The surface this binder covers is a stretch of beta strands, bordered by proline-containing loops and a helix. It mixes nonpolar side chains with charged ones and offers exposed backbone for hydrogen bonding. It belongs to an EthD domain-containing protein from Fusarium oxysporum Fo47. All structures and binding changes described here are computed predictions, not observations.

Target sequence: MLSNSEFKLTKWRLKILYPSEAEFDYEYYTTKHMPMFEQAAGTVLLNWNVVKLVGDNVPFQIQTTFTFSSSEGFDAIMAGPWGEKLFADIKNFSSMDPLIMKHGERLEKKDIALEY

Starting minibinder, 70 residues: MNNKKLLKKLKLSKKDLEILVKDYIDGAIGGFPEEDIIEAIALAFKVDYDLDDEIAEQIKEVAREVFKKL

A model of the two together, with the target as the first chain:
């Protein structure tokens, strides 16, 4: 990847999507699992949100977005002492594994003019 | 497919959009089929860029084009 592209990725996000077909315990997820993830992540996690997805023929029912301060944020959490616990906890709220999607976020090209 | 509205809404060139979509594809983990990854990308763009359903559907066509080039 060339360093001189017209845009620059400045944030790192993780999307976690749980299939529509999964038996999913939303109360456990939001009250037990997500606090555990927050504790594991500490300050490297900038924010998160959960969206319940509705509509016919949508293959996912839950999309969680995590925003990290670096590209290595999620991998570091999973490699540390919390990783096994977080993966093992999935069976307590979802009958199916999620799709995991890591990505950067494009910085908008609009330059800020400086005046003197 | 006509994605002029999509590009205008995102304020991106077609080339820049394909680069961004490829970043999403490269980050997908697990043994999910290509079509599920395409759906996930469209949902991600819909939420991240506040797209209506018609425009979010156009993301799927862009993602299919990017997959063909891999």
């Amino acid at each position: 990847m060339l360093s001189n592209s017209e845009f620059k990725l400045t944030k790192w996000r993780l999307k976690i999507l749980y299939p529509s077909e999964a038996e999913f315990d939303y109360e456990y997820y939001t009250t037990k699992h997500m606090p555990m993830f927050e504790q594991a992540a500490g300050t490297v996690l900038l924010n998160w949100n959960v969206v319940k997805l509705v509509g016919d023929n949508v293959p996912f029912q839950i999309q969680t977005t995590f925003t990290f301060s670096s590209s290595e944020g999620f991998d570091a959490i999973m490699a540390g002492p919390w990783g096994e616990k977080l993966f093992a906890d999935i069976k307590n709220f979802s009958s199916m594994d999620p799709l995991i999607m890591k990505h950067g976020e494009r910085l908008e090209k609009k330059d800020i003019a400086l005046e003197y | 497919m006509n994605n002029k509205k999509l590009l205008k809404k995102l304020k991106l060139s077609k080339k820049d959009l394909e680069i961004l979509v490829k970043d999403y594809i490269d980050g997908a983990i697990g043994g999910f089929p290509e079509e599920d990854i395409i759906e996930a990308i469209a949902l991600a763009f819909k939420v991240d860029y506040d797209l209506d359903d018609e425009i979010a559907e156009q993301i799927k066509e862009v993602a299919r084009e990017v997959f063909k080039k891999l």

The binder engages mainly through its second and third helices and the loop between them. Each design is built on, and compared with, the best so far, called the working design.

The first swap is Ile37 to Leu, in the binder's third helix, where isoleucine only grazes target Leu99. Introduce it and what you get is no real shift in predicted binding. Leucine rests more fully against Leu99, but the two similar side chains seem interchangeable here. Ile37 stays.

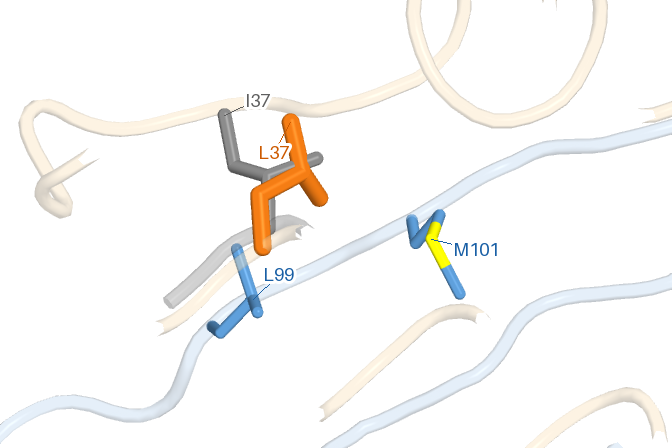
Ile37 to Leu near target Leu99 and Met101, with the old side chain gray, the new one orange and target residues blue. In every panel, a dashed line is a polar contact in that particular model; a bond that most other predictions lack is treated as absent in the text.

Binder Asp16, in the second helix, lies against target Phe7 and is swapped for Glu. Next to the working design, this variant is predicted to bind better. Glutamate keeps that contact and adds a salt bridge to target Lys109, probably because its extra methylene carries the charge farther. The swap is kept.

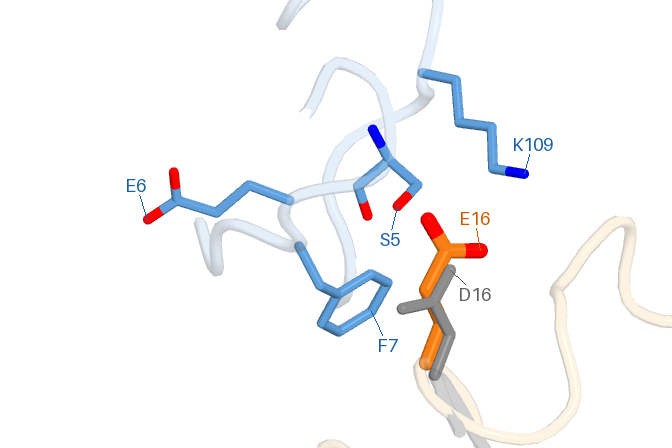
Asp16 to Glu, with target Phe7 and Lys109.

Ile29 to Tyr changes a binder loop residue that touches target Ile100 and Lys102 and shares a backbone hydrogen bond with Ile100. Predicted affinity improves. Tyrosine keeps the same partners, while the binder shifts and its Phe32 meets target Phe60. The benefit may come from this reseating. Tyr29 carries forward.

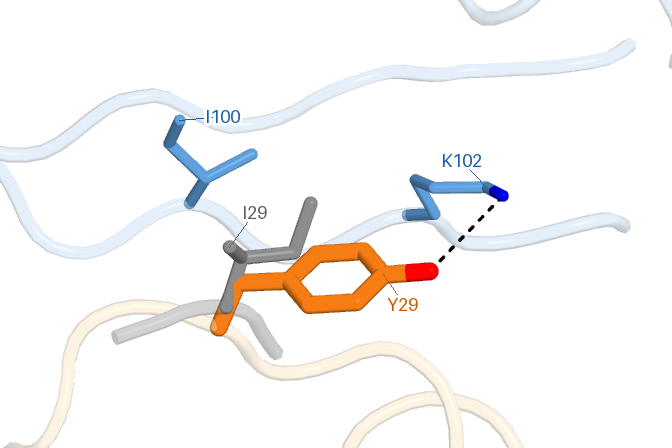
Ile29 to Tyr, with target Ile100 and Lys102.

Ala28 to Trp comes paired with Ile37 to Met. The loop alanine skims target Leu99, Ile100 and Met101, and the isoleucine skims Leu99. The pair is predicted to impair binding severely. Trp28 leans on Leu99, while Met37 finds no lasting partner. Tryptophan may be too bulky here, but either swap could be responsible, and both are dropped.

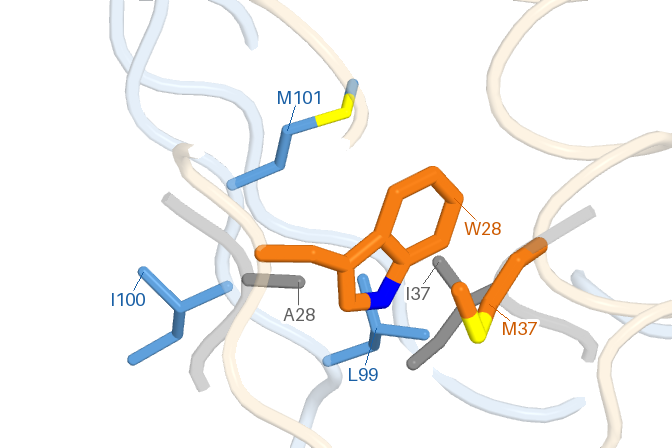
Ala28 to Trp and Ile37 to Met, with target Leu99, Ile100 and Met101.

Another design combines Leu12 to Ala with Tyr29 to Asp. Binder Leu12, in a loop, brushes target Leu107, while Tyr29 lies against target Ile100 and Lys102. The short version: much worse predicted binding. Ala12 has no stable contact, Asp29 keeps the backbone bond but leaves Lys102, and the binder shifts. Lost nonpolar surface at either position could explain this. Neither swap stays.

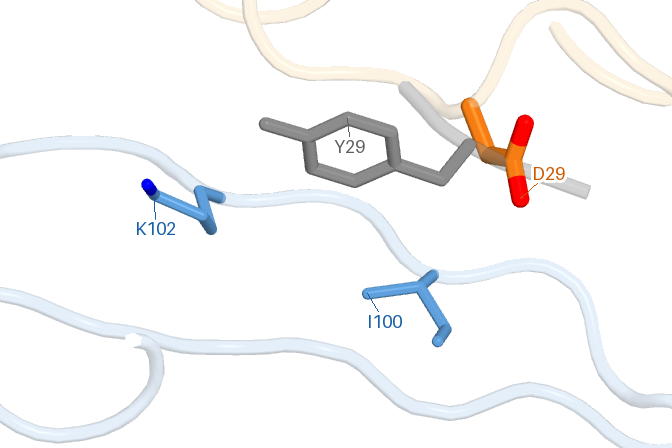
Tyr29 to Asp, with target Ile100 and Lys102.

Binder Asp48, in the third helix, forms salt bridges with target Arg13 and Lys15. Once Asp48 to Phe is introduced, the modelled binding becomes far weaker. The ring makes only glancing contact with target Arg13 and Glu105. It likely leaves the positive patch without a countercharge, and Asp48 is retained.

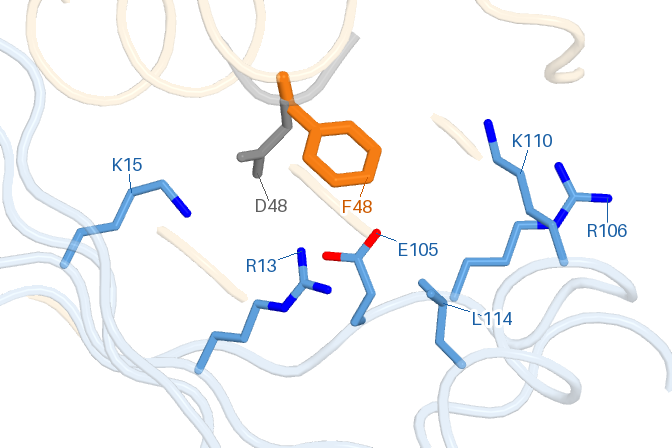
Asp48 to Phe, with target Arg13, Lys15 and Glu105.

On the same helix, binder Asp36 sits against target Phe60. Introduce Asp36 to Leu and you get an improvement in predicted binding. Leucine settles on neighboring target Pro59. A hydrocarbon probably suits this nonpolar loop better than a carboxylate, which is costly to withdraw from water. Leu36 joins the working design.

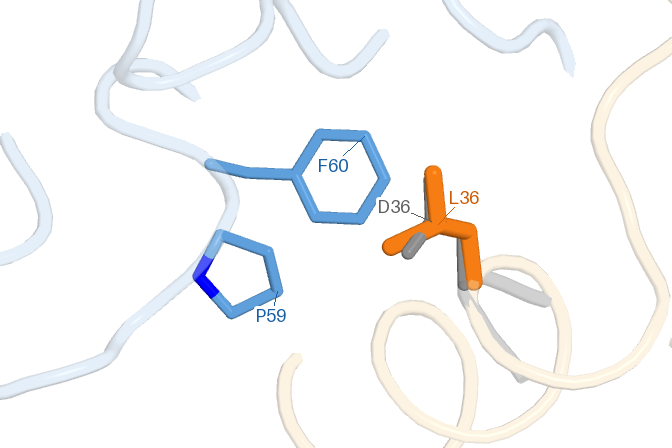
Asp36 to Leu, with target Pro59 and Phe60.

Ile19 to Asp and Leu20 to Tyr alter the binder's second helix. Ile19 rests on target Phe7, and Leu20 just reaches target Leu9 and Gly104. Compared with the working design, this variant is expected to bind better. Asp19 hardly meets target Arg106, but Tyr20 hydrogen-bonds to target Glu105 and the Arg106 backbone, and lies against Arg106 and Leu107. Binder Leu10 and Leu12 also gather on Leu107 as contacts with Phe7 fall away. Tyrosine's ring and hydroxyl offer a plausible explanation, though neither swap is tested alone. Both are kept.

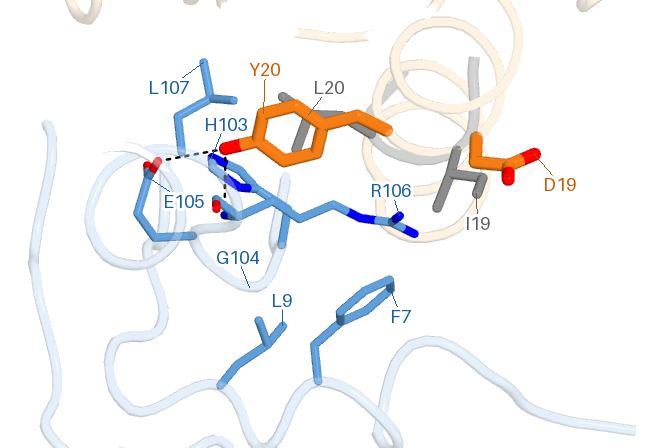
Leu20 to Tyr and Ile19 to Asp, with target Phe7, Glu105, Arg106 and Leu107.

Asp23 to Asn neutralizes a second-helix binder residue that now forms a salt bridge with target Arg106. Computed affinity is compromised. Asparagine instead hydrogen-bonds to the backbone of target Gly104, and binder Tyr20 loses its bond to target Glu105. Since the side chain's size hardly changes, its charge seems to matter. Asp23 stays.

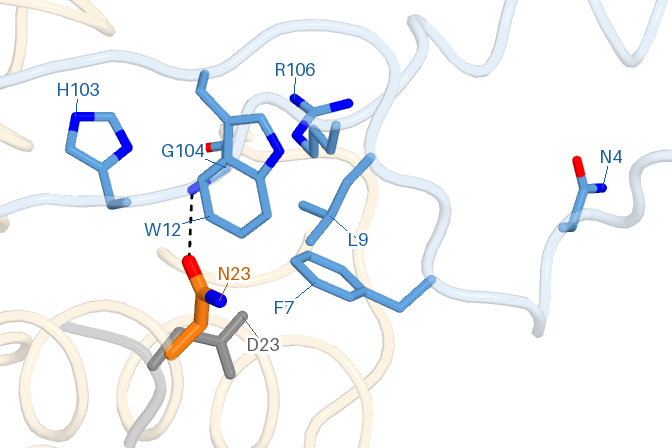
Asp23 to Asn, with target His103, Gly104 and Arg106.

Binder Ala40, in the third helix, nestles among target Leu17, Phe60, Leu99 and Met101. Ala40 to Phe is expected to impair binding greatly. The ring reaches target Lys15 and Ile100 but leaves Phe60, and binder Phe32 parts from target Pro98. A methyl group probably fills this space already, so a ring disturbs the fit elsewhere. The swap is discarded.

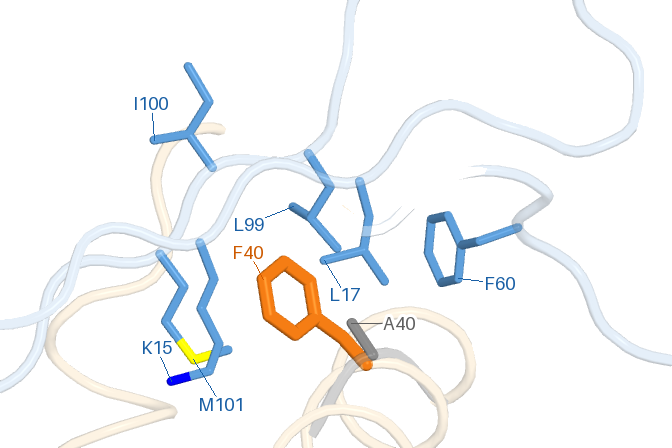
Ala40 to Phe, with target Leu17, Phe60, Leu99 and Met101.

Leu12 to Ile revisits the binder loop residue that now contacts target Leu107 and Lys110. In short, the prediction is essentially no change. Isoleucine holds Leu107 but not Lys110, suggesting that this contact with the lysine contributes little. The working design keeps Leu12.

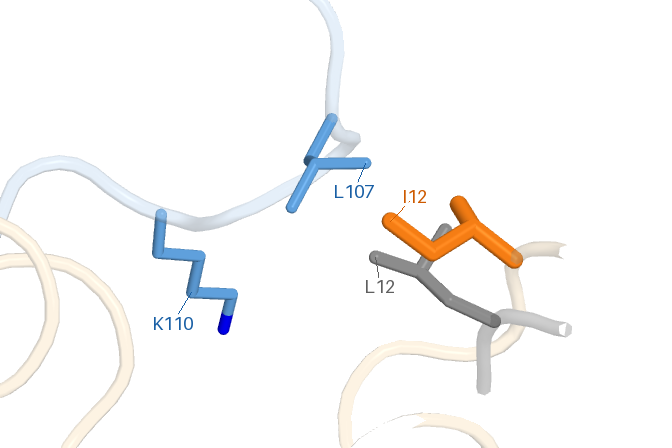
Leu12 to Ile, with target Leu107 and Lys110.

Leu12 to Trp replaces that same leucine, together with Tyr24 to Leu in the second helix. Binder Tyr24 covers target Met101 and His103 and hydrogen-bonds to the histidine. With both swaps in place, the design becomes a much weaker binder in the model. Leu24 retains only the packing against His103, while Trp12 moves to target Arg106. Either loss of the tyrosine or the bulk of tryptophan could be costly, and neither swap is kept.

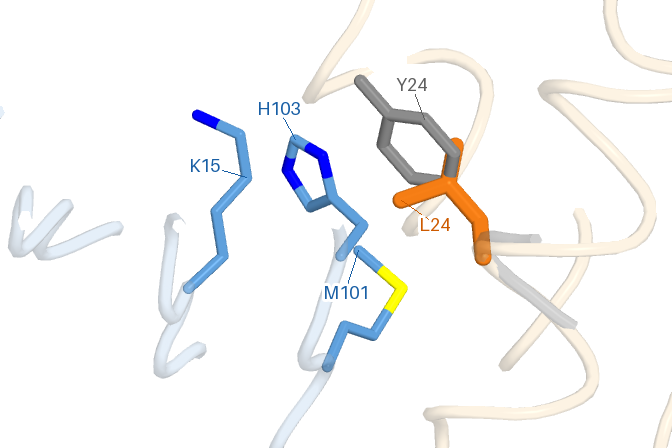
Tyr24 to Leu, with target Lys15, Met101 and His103.

Binder Asp19 lightly touches target Arg106, and binder Ala28 grazes target Ile100 and Met101. Introduce Asp19 to Gln with Ala28 to Pro and the result is a steep decline in predicted binding. Gln19 lies against Arg106, Pro28 skims Ile100, and binder Leu10 and Leu12 leave target Leu107. Proline might distort the backbone-bonded loop, or the negative charge near Arg106 might be missed. Both swaps are set aside.

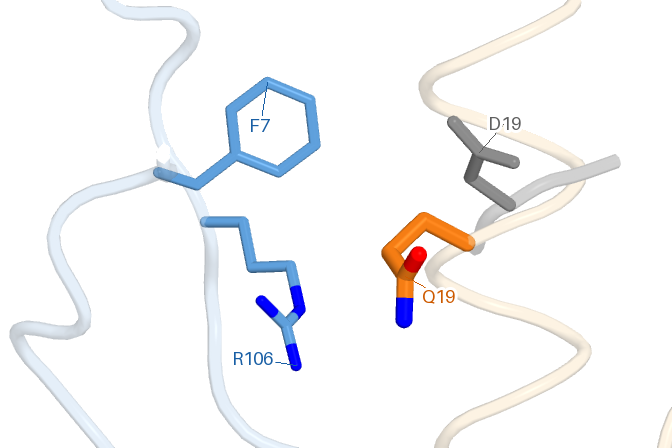
Asp19 to Gln, with target Phe7 and Arg106.

Gly27 to Glu adds a side chain near the end of the binder's second helix, where glycine bonds backbone to backbone with target Lys102. Next to the working design, the variant is modelled to bind worse. Glutamate touches Lys102, but the hydrogen bond disappears and no salt bridge replaces it. Glycine may allow a backbone shape that glutamate resists. Gly27 remains.

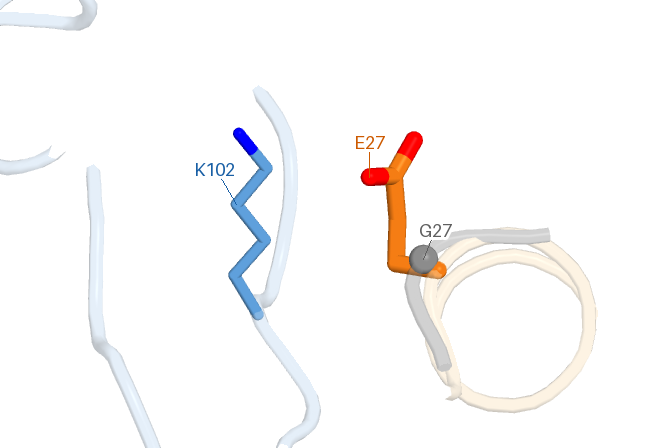
Gly27 to Glu, with target Lys102.

Leu36 to Asp restores the original binder residue where leucine rests on target Pro59. Predicted affinity is heavily compromised. Aspartate returns to target Phe60, and contacts with target Leu107 are lost elsewhere. This agrees with the forward swap and supports a nonpolar preference here. Leu36 stays.

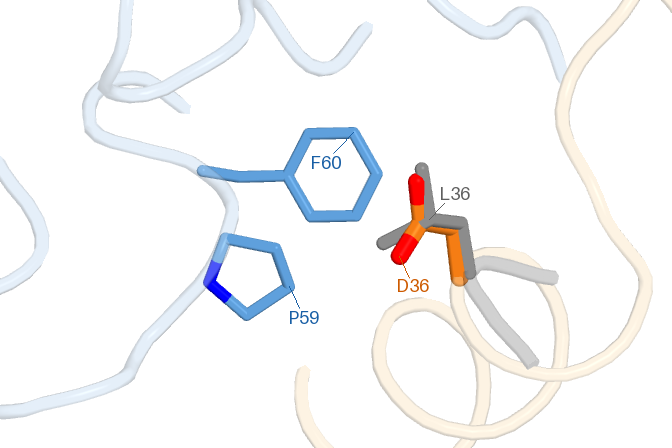
Leu36 to Asp, with target Pro59 and Phe60.

Glu16 to Lys reverses a binder charge that now pairs with target Lys110. The swap probably impairs binding, according to the model. Lys16 finds no steady partner, plausibly because the target's lysines repel it. Glu16 is retained.

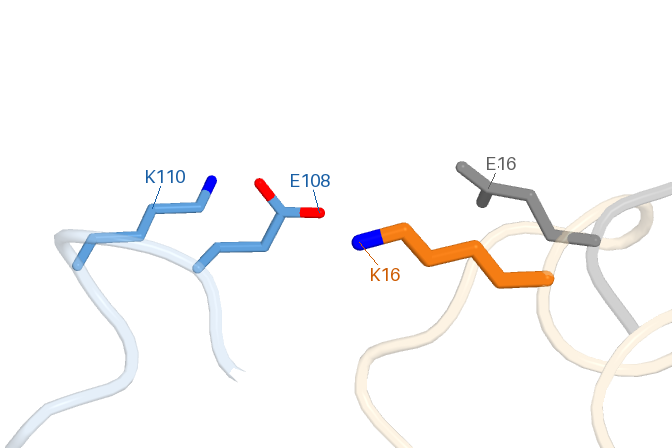
Glu16 to Lys, with target Glu108 and Lys110.

The best design overall carries Asp16 to Glu, Ile19 to Asp, Leu20 to Tyr, Ile29 to Tyr and Asp36 to Leu. It is predicted to bind far better than the start, with a confidently modelled interface.

Final sequence: MNNKKLLKKLKLSKKELEDYVKDYIDGAYGGFPEELIIEAIALAFKVDYDLDDEIAEQIKEVAREVFKKL

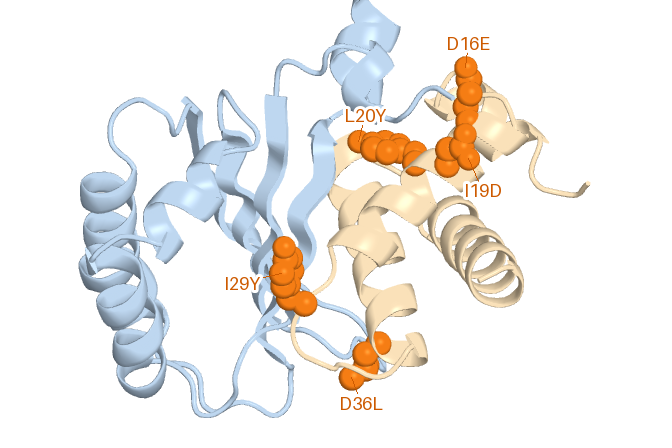
The final complex, with the target pale blue, the binder pale orange and side chains that differ from the start as orange spheres.

The predictions favor a binder that matches each patch of this target in chemistry and size. On the nonpolar patch, they favor binder Leu36 against target Pro59, a small Ala40 among target Leu17, Phe60, Leu99 and Met101, and an aromatic Tyr29 over target Ile100. Leucine and isoleucine serve about equally at binder positions 12 and 37. Acidic side chains are favored at binder positions 16, 23 and 48, facing target Lys110, Arg106 and Lys15 respectively.

Binder Gly27 and Tyr29 supply backbone hydrogen bonds to the target strand. Binder Tyr20 and Tyr24 combine packing with hydrogen bonds to target Glu105 and His103, although their individual contributions are not isolated. The predictions argue against removing or reversing the paired negative charges, placing aspartate at binder position 36, crowding position 40 or replacing Gly27 with glutamate. Tryptophan or proline at position 28 also warrants caution, though that evidence comes only from paired swaps.